Engineer: The target is a response regulator transcription factor from Enterococcus faecium, possibly just one domain of it. Its sequence is MSGLRSGAEDYITKPFDLEELLARVEVVLRRNGKSSSNKLLKWKYIEINEKTRAVTARNQAVSLTPKEYELLLYLIRNKAIILPREKIYQKIWGREEEPNSRTLDLHIQRIRNKLQLGQDLRTIYGVCYLLEG

The starting antibody Fv is VH: EVQLQESGPSLVKPSQTLSLTCSVTGDSVSKQPWSWIRKFPGNKLEYMGYIDEEGITEYHPSLKSRISITRDTSKNQHYLQLSSVTTEDTATYYCANFALEYWGEGTLVTVSA VL: DIVLTQSPATLSVTPGDSVSLSCRASQSVQYDLHWYQQKSHESPRLLIKYARRLESGIPSRFSGSGSGTDFTLSINSVETEDFGMYFCQQSFSFPHTFGGGTKLEIK

Structure prediction before any mutation:
């Protein structure tokens, strides 16, 4: 083990707890959802099974269109990040015909209502959206 | 420039179906969501519902059992049908895009025996 | 449904006056509040979107402010063409709803 300390004169091999390291890795994987084989994504009161595309809010099943699903998934993966409308639009619609940008506003309204997101999904001066973390 | 024009009857009898057409020029009906709004006597405005670019609709809950919004992309038109009308449905009916940036001229529909 | 309450119901002014129109929402609509003008025998015209953004082609004497539940439309130095009805509208939650309107009339 190379010494990374600025002092560099003392090279000390510290005893290390392999089981503690493995537990820390497992916690990180669980937080990121990487230890789950069924690809569950959770945010506050929403659960998404990415394999089946099943969505629940507060333990109630919610039916979403394909665009609503992809939009929700994108917002959850970018929770707590302010997202410009153009970036969201290009991500969700960028490889299709160019519908009017009002299509995004419509879908934001739909998922806010269907998932009862209330104030957790924020419109920032009509130019950005933010899903609170 | 987007322009919208409503057309249809100005007088409808109670219990009948109100049918209106919105003709769109300067944009394609398939490229954005389109909506219907009505203004009652006394200046009360109501957002009735919309149809999106994929043909999916959402309606005001109070109208849900009586309203239908449809479209014909080949004619570049969208339509309002309101069944079982009463005198309380007397209003000026407007078509607009979803965000209410472009409005038609409006058409007064009177429901009277 | 989110209720929008506009006040005053009628505002009588002389051209050249500056005025403020109020819209209050029953719950927060964040910035999803828009202002429209409707003159007699005309369709509504969008003035301000998202509380503060002036629509293209609208005179700069119009401005909007506020967020959440309390919103104001201001007209600096009213002109004779400004008389008519003014409505607020929220797009935060479906069904979208309108305020009851403020009539701006000549004194």
């Amino acid at each position: 083990m190379s010494g990374l300390r600025s002092g560099a004169e003392d090279y000390i091999t510290k005893p290390f707890d392999l089981e503690e390291l493995l537990a820390r890795v497992e916690v990180v994987l669980r937080r990121n959802g990487k230890s789950s084989s069924n690809k569950l994504l959770k945010w506050k009161y929403i659960e998404i099974n990415e394999k089946t595309r099943a969505v629940t809010a507060r333990n109630q099943a919610v039916s979403l269109t394909p665009k609503e699903y992809e939009l929700l998934l994108y917002l959850i993966r970018n929770k707590a990040i302010i997202l410009p409308r153009e970036k969201i639009y290009q991500k969700i619609w960028g490889r299709e015909e160019e519908p009017n940008s009002r299509t995004l506003d419509l879908h934001i309204q739909r998922i806010r209502n269907k998932l009862q997101l209330g104030q957790d999904l924020r419109t920032i001066y009509g130019v950005c959206y933010l899903l609170e973390g | 420039e987007v322009q919208l024009q409503e057309s249809g009857p100005s007088l409808v009898k109670p219990s009948q179906t109100l049918s209106l057409t919105c003709s769109v020029t300067g944009d394609s009906v398939s490229k954005q969501p389109w909506s219907w709004i009505r203004k009652f006597p006394g200046n009360k405005l109501e957002y009735m519902g919309y149809i999106d670019e994929e043909g999916i609709t959402e309606y005001h809950p109070s109208l849900k059992s009586r309203i239908s919004i449809t479209r014909d992309t080949s004619k570049n038109q969208h339509y309002l049908q309101l069944s079982s009308v009463t005198t309380e449905d007397t209003a000026t009916y407007y078509c607009a895009n979803f965000a209410l940036e472009y409005w038609g001229e409006g058409t007064l529909v009177t429901v009277s025996a | 449904d989110i209720v929008l309450t506009q006040s005053p119901a009628t505002l009588s002014v002389t051209p050249g006056d500056s005025v403020s129109l109020s819209c209050r929402a029953s719950q927060s609509v964040q910035y999803d509040l828009h202002w429209y003008q409707q003159k007699s025998h005309e369709s509504p015209r969008l003035l301000i979107k998202y509380a503060r953004r002036l629509e293209s082609g609208i005179p700069s004497r119009f401005s909007g402010s506020g967020s959440g539940t309390d919103f104001t439309l201001s007209i600096n130095s009213v002109e004779t063409e400004d008389f008519g009805m003014y409505f607020c509208q929220q797009s935060f939650s479906f069904p979208h709803t309108f305020g009851g309107g403020t009539k701006l009339e000549i004194k």

Where is the site?

Analyst: It covers a helix carrying the target's Arg102, Leu106, Gln109, Arg110 and Arg112, plus nearby loops and strands. Numbering runs sequentially along each chain. Antibody residues get a chain label; the others are the target's. All structures and binding effects here are predicted, not measured.

Engineer: The first trial is light-chain H96T. The histidine packs against Gln109 and hydrogen-bonds to it. Is this a predicted upgrade?

Analyst: Yes, it's an upgrade, and it carries forward. Threonine makes no lasting contact, and a couple of contacts elsewhere disappear, but the light-chain Ser91 backbone now bonds to Gln109. A smaller side chain may let the loop settle differently.

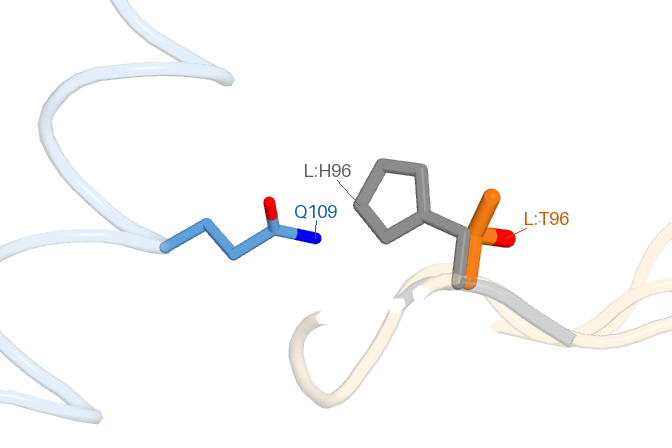
Light-chain H96T beside Gln109, with the old side chain gray, the new one orange and target residues blue. Only one of the repeated predictions is pictured each time, with dashes for its possible hydrogen bonds; only those that persist from model to model count as bonds in the text.

Engineer: In light-chain Y50R/S93R, the tyrosine rests on Thr123, Tyr125 and Gly126, while the serine grazes Gln109. Does predicted affinity rise or fall against the best design so far?

Analyst: It falls. Both arginines only skim the target. Losing aromatic packing and adding positive charge near an arginine-rich site could each contribute.

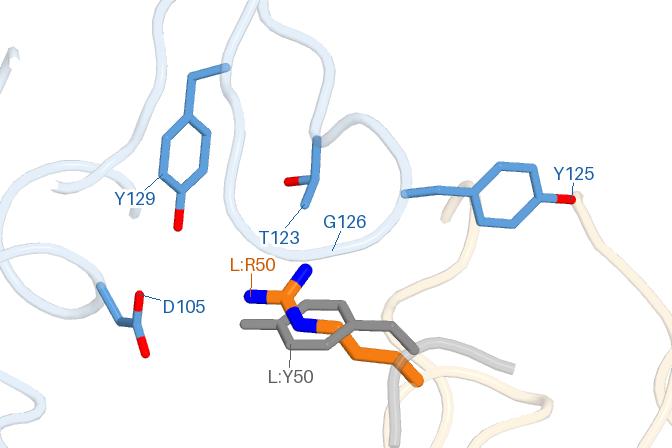
Light-chain Y50R with Asp105, Thr123, Tyr125, Gly126 and Tyr129.

Engineer: Heavy-chain D52N/light-chain Y50F changes that tyrosine and an aspartate that touches Leu106 and forms a salt bridge with Arg110. How does it look?

Analyst: Very poor; modelled binding deteriorates sharply. Neutral asparagine loses the bridge, although heavy-chain Glu58 picks one up, and phenylalanine loses Tyr125. The missing charge or the missing hydroxyl could be responsible.

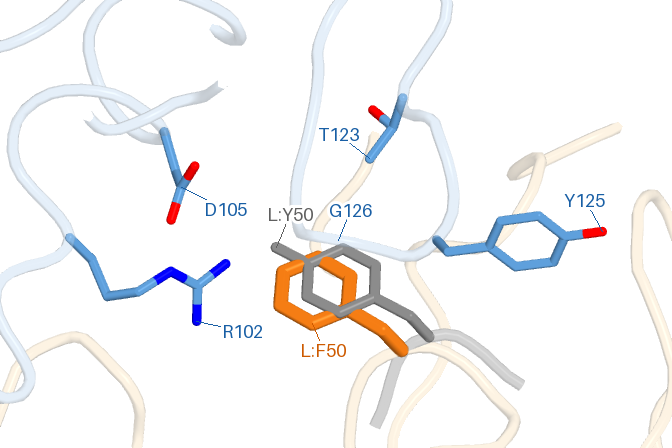
Light-chain Y50F with Arg102, Asp105, Thr123, Tyr125 and Gly126.

Engineer: Is heavy-chain A99G/light-chain S93L likely to hurt? The alanine packs against Arg102, and the serine hardly reaches Gln109.

Analyst: No, it should help, and both mutations stay. Glycine nearly loses Arg102, but leucine lies against Arg112. Arginine's carbon stem suits nonpolar partners, which may explain the gain.

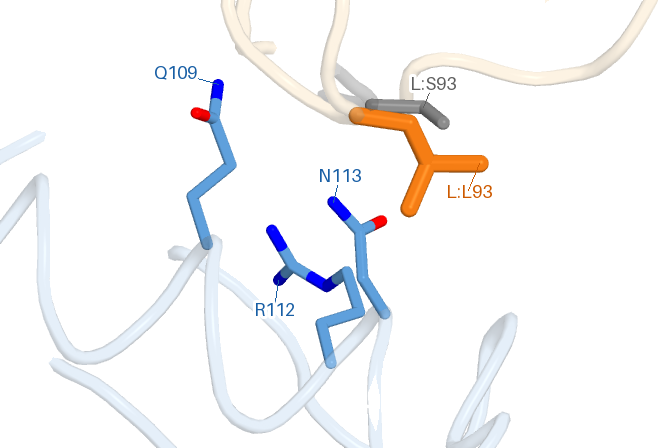
Light-chain S93L with Gln109, Arg112 and Asn113.

Engineer: Next is heavy-chain F98W/light-chain D32E. The phenylalanine touches Arg102 and Leu106; the aspartate bridges to Arg112 and hydrogen-bonds to Thr123. Is it an upgrade?

Analyst: Yes, a predicted upgrade, and both are kept. Glutamate preserves those contacts, while tryptophan extends the packing to Asp105 and Gln109. Broader coverage of the helix is a plausible reason, though neither mutation is isolated.

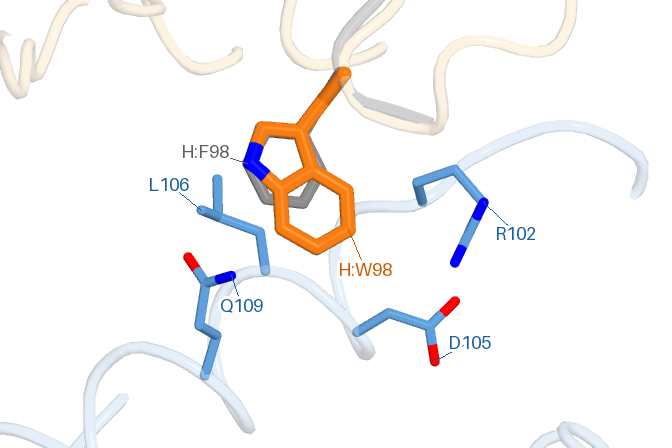
Heavy-chain F98W with Arg102, Asp105, Leu106 and Gln109.

Engineer: In heavy-chain E101F/light-chain F92A, the glutamate pairs with Arg102, and the phenylalanine meets Arg112 through packing and a backbone hydrogen bond. Does affinity rise or fall?

Analyst: Predicted affinity falls steeply. The new ring touches Asn100 and Arg102 but cannot form a salt bridge. Alanine scarcely reaches Arg112, and light-chain bonds to Gln119 vanish. Weakening the hold on both arginines probably accounts for it.

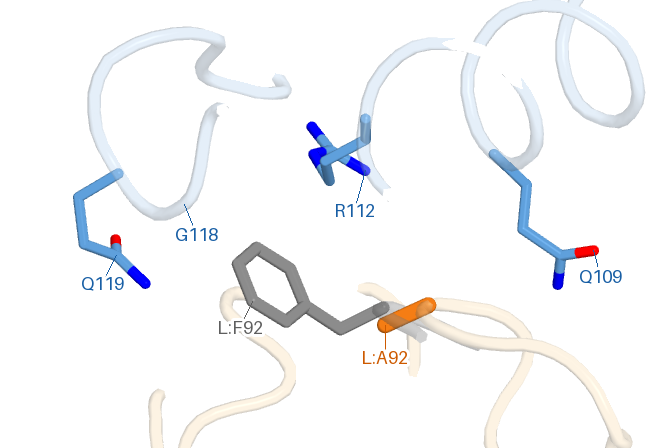
Light-chain F92A with Gln109, Arg112, Gly118 and Gln119.

Engineer: How does heavy-chain E58Q/G99L look? The glutamate only brushes Arg110, as the glycine does Arg102.

Analyst: Promising: computed binding improves, making this the best design so far. Glutamine has no persistent contact, leucine packs against Arg102, and the light-chain Phe94 backbone bonds to Asn113. The added packing may outweigh contacts lost at Arg110 and Arg112.

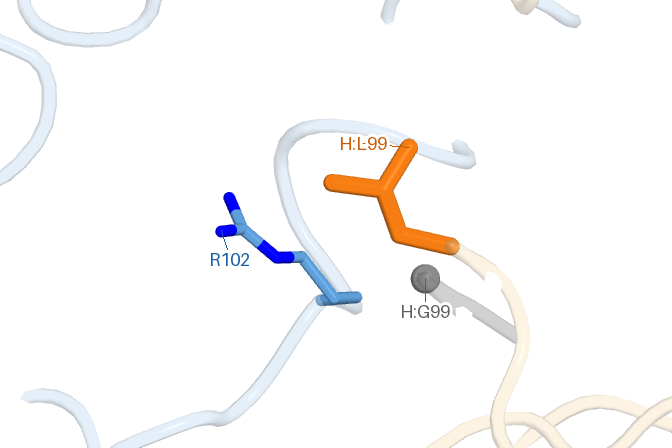
Heavy-chain G99L beside Arg102.

Engineer: Would heavy-chain E54R/light-chain E32D hurt? The first glutamate grazes Lys67; the second holds Arg112 and Thr123.

Analyst: Yes, it likely hurts badly. No reliable binding arrangement emerges, so new contacts cannot be read. Arginine near Lys67 might be repelled, but that is conjecture.

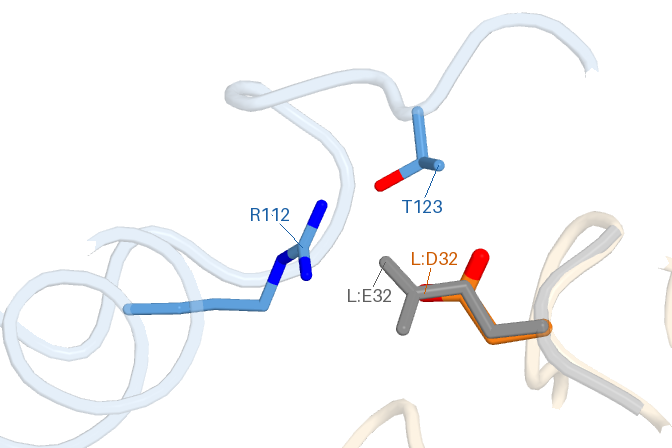
Light-chain E32D with Arg112 and Thr123, the variant overlaid on the earlier design's pose.

Engineer: Consider heavy-chain Q32L/light-chain L93Y. The glutamine bonds to the Asn100 backbone and touches Ser101; the leucine rests on Arg112 and Asn113. An upgrade?

Analyst: No, a predicted downgrade. The new leucine cannot make that bond. Tyrosine keeps the packing and bonds to the Gly118 backbone, but light-chain Phe94 loses its bond to Asn113. Either loss might matter.

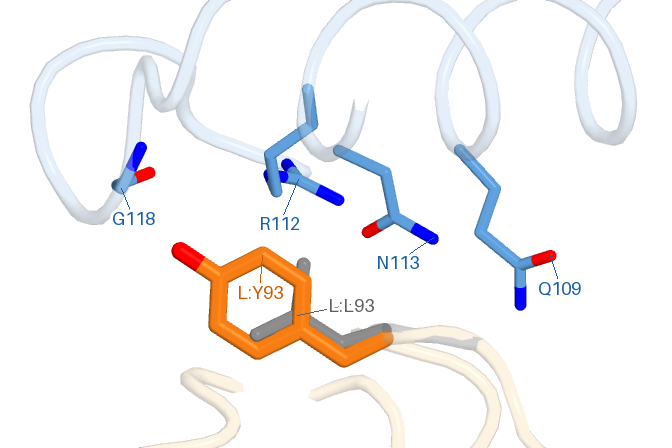
Light-chain L93Y with Gln109, Arg112, Asn113 and Gly118.

Engineer: Heavy-chain Q32N/light-chain E32D shortens that glutamine and the glutamate holding Arg112 and Thr123. Does it gain or lose affinity?

Analyst: Neither, in the predictions, so it isn't adopted. Asparagine bonds to the backbones of Asn100 and Arg102, and aspartate keeps the glutamate's contacts. That points toward heavy-chain E54R as the trouble in the earlier pair.

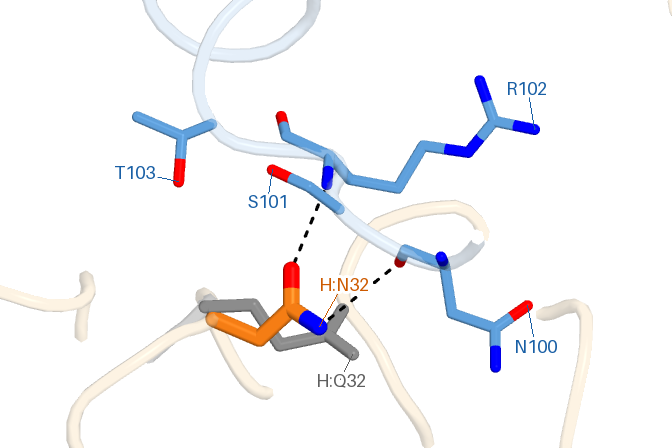
Heavy-chain Q32N with Asn100, Ser101, Arg102 and Thr103.

Engineer: How does heavy-chain Y102W/light-chain R52L look? The tyrosine packs against Asn100 and hydrogen-bonds to it; the arginine leans on Tyr125.

Analyst: Unremarkable, with modelled binding about unchanged, so neither stays. Both replacements keep the packing. The hydrogen bond goes, suggesting it is dispensable or offset.

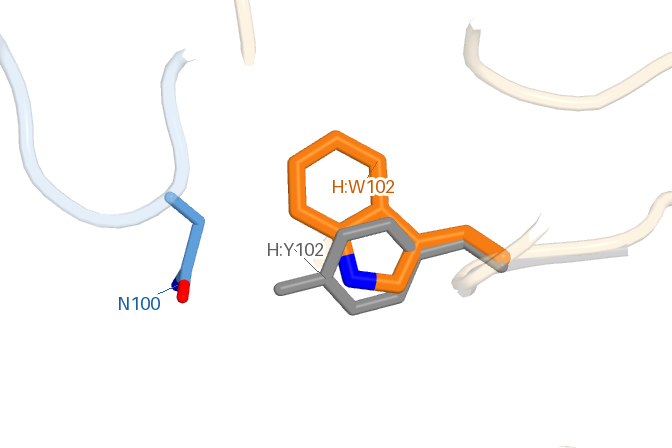
Heavy-chain Y102W beside Asn100.

Engineer: Is light-chain E32D/L93D likely to hurt? The glutamate holds Arg112 and Thr123, and the leucine covers Arg112 and Asn113.

Analyst: Yes, it likely does. Light-chain Asp32 keeps its contacts, but light-chain Asp93 trades packing for a hydrogen bond to Asn113. Lost nonpolar contact seems the likelier cause: an acid placed near arginine does not automatically form a salt bridge.

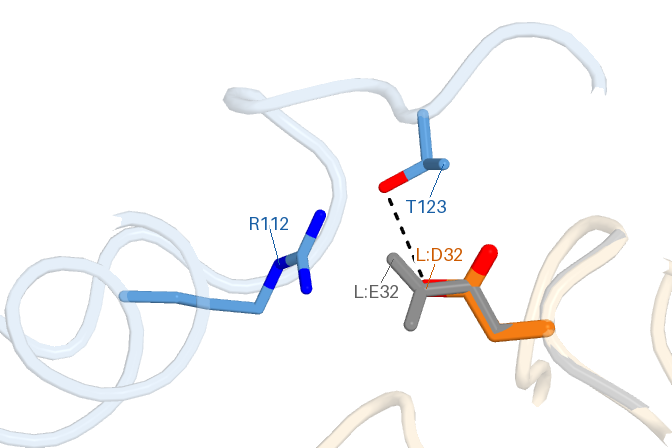
Light-chain E32D with Arg112 and Thr123.

Engineer: Heavy-chain E101Y/light-chain L93Y replaces that same leucine and the glutamate paired with Arg102. Is it an upgrade?

Analyst: No, a large predicted downgrade. Both tyrosines pack against the target, but the Arg102 bridge is gone. Both trials with a ring at heavy-chain position 101 fare badly, hinting that packing cannot replace the charge.

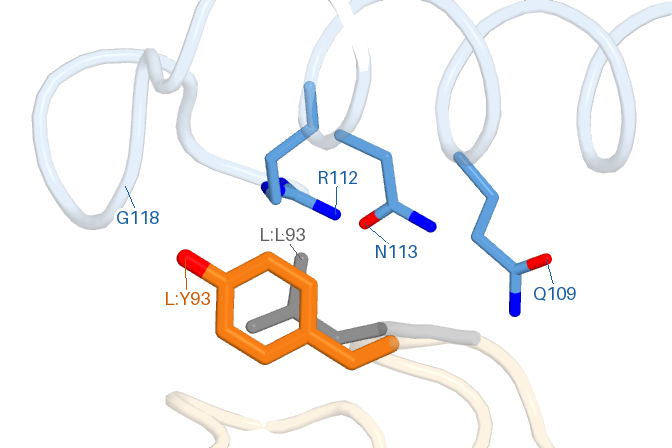
Light-chain L93Y with Gln109, Arg112, Asn113 and Gly118.

Engineer: Does heavy-chain E101D alone, at that Arg102 bridge, gain or lose affinity?

Analyst: It loses predicted affinity. The bridge survives and the light chain even gains contacts, so the contacts don't explain it. Glutamate's extra reach may give better geometry.

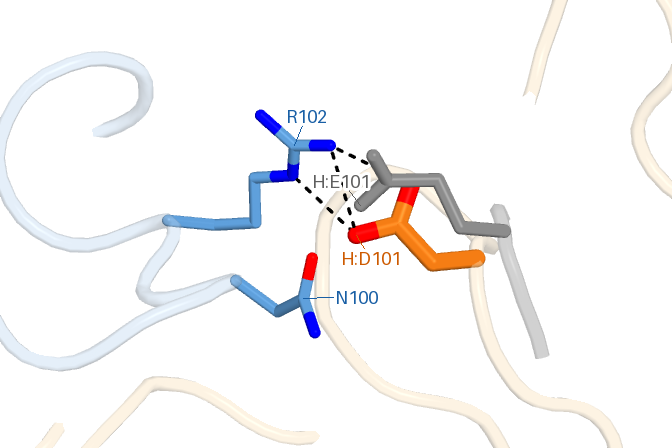
Heavy-chain E101D with Asn100 and Arg102.

Engineer: How does heavy-chain D52F/L99G look? The aspartate pairs with Arg110, and the leucine packs against Arg102.

Analyst: Poor; computed binding deteriorates. Phenylalanine touches Thr103, Leu106 and His107 but gives up the bridge, while glycine hardly meets Arg102. The new packing apparently cannot repay those losses.

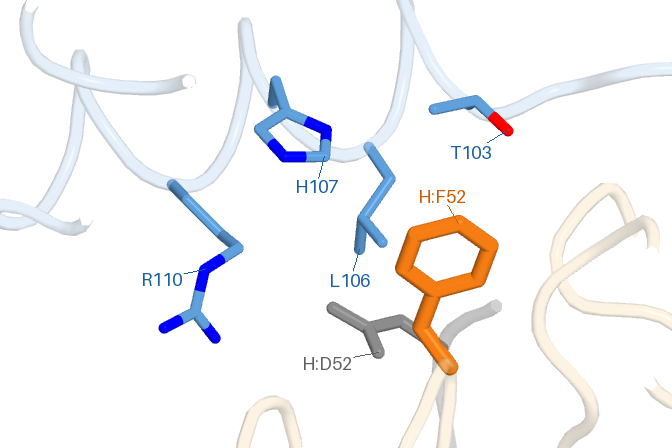
Heavy-chain D52F with Thr103, Leu106, His107 and Arg110.

Engineer: Would light-chain S28I hurt? The serine bonds to Gln119 through both backbone and side chain.

Analyst: No, the interaction probably stays the same, and serine remains. Isoleucine keeps the backbone bond and swaps the other for packing, seemingly an even trade.

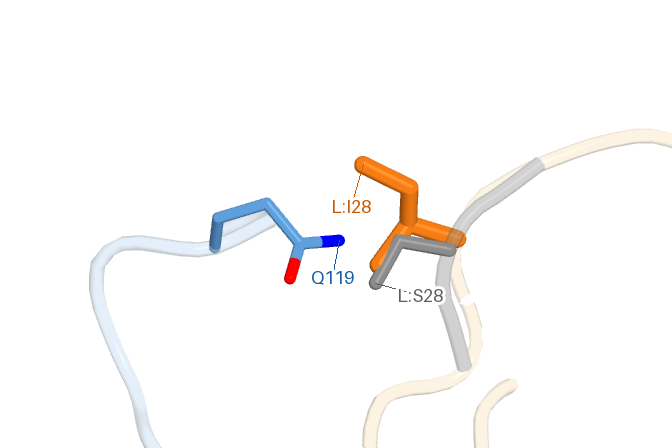
Light-chain S28I beside Gln119.

Engineer: Which design is best overall?

Analyst: The one with heavy-chain E58Q/F98W/A99L and light-chain D32E/S93L/H96T. It is predicted to bind far better than the start, with a confidently modelled interface. Its sequence is VH: EVQLQESGPSLVKPSQTLSLTCSVTGDSVSKQPWSWIRKFPGNKLEYMGYIDEEGITQYHPSLKSRISITRDTSKNQHYLQLSSVTTEDTATYYCANWLLEYWGEGTLVTVSA VL: DIVLTQSPATLSVTPGDSVSLSCRASQSVQYELHWYQQKSHESPRLLIKYARRLESGIPSRFSGSGSGTDFTLSINSVETEDFGMYFCQQSFLFPTTFGGGTKLEIK

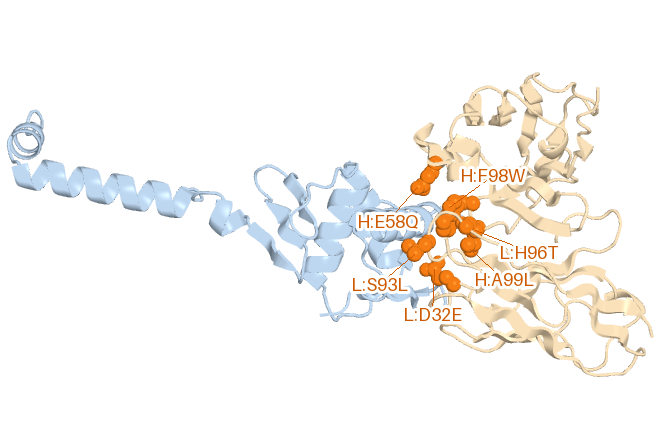
The final complex, with the target pale blue, the binder pale orange and side chains that differ from the start as orange spheres.

Engineer: What does this target want from a binder?

Analyst: The predictions favor acids paired with its arginines: heavy-chain Glu101 for Arg102, heavy-chain Asp52 for Arg110, and light-chain Glu32 for Arg112, where aspartate can also serve. Around them, they favor nonpolar packing from heavy-chain Trp98 and Leu99 and light-chain Phe92 and Leu93. They also favor light-chain Tyr50 against the Tyr125 loop, an amide at heavy-chain position 32, and threonine over histidine at light-chain position 96.

They disfavor adding arginines, removing the bridging acids, shortening heavy-chain Glu101, or replacing light-chain Leu93 with aspartate or tyrosine. Most of this rests on paired mutations, so individual contributions remain inferences.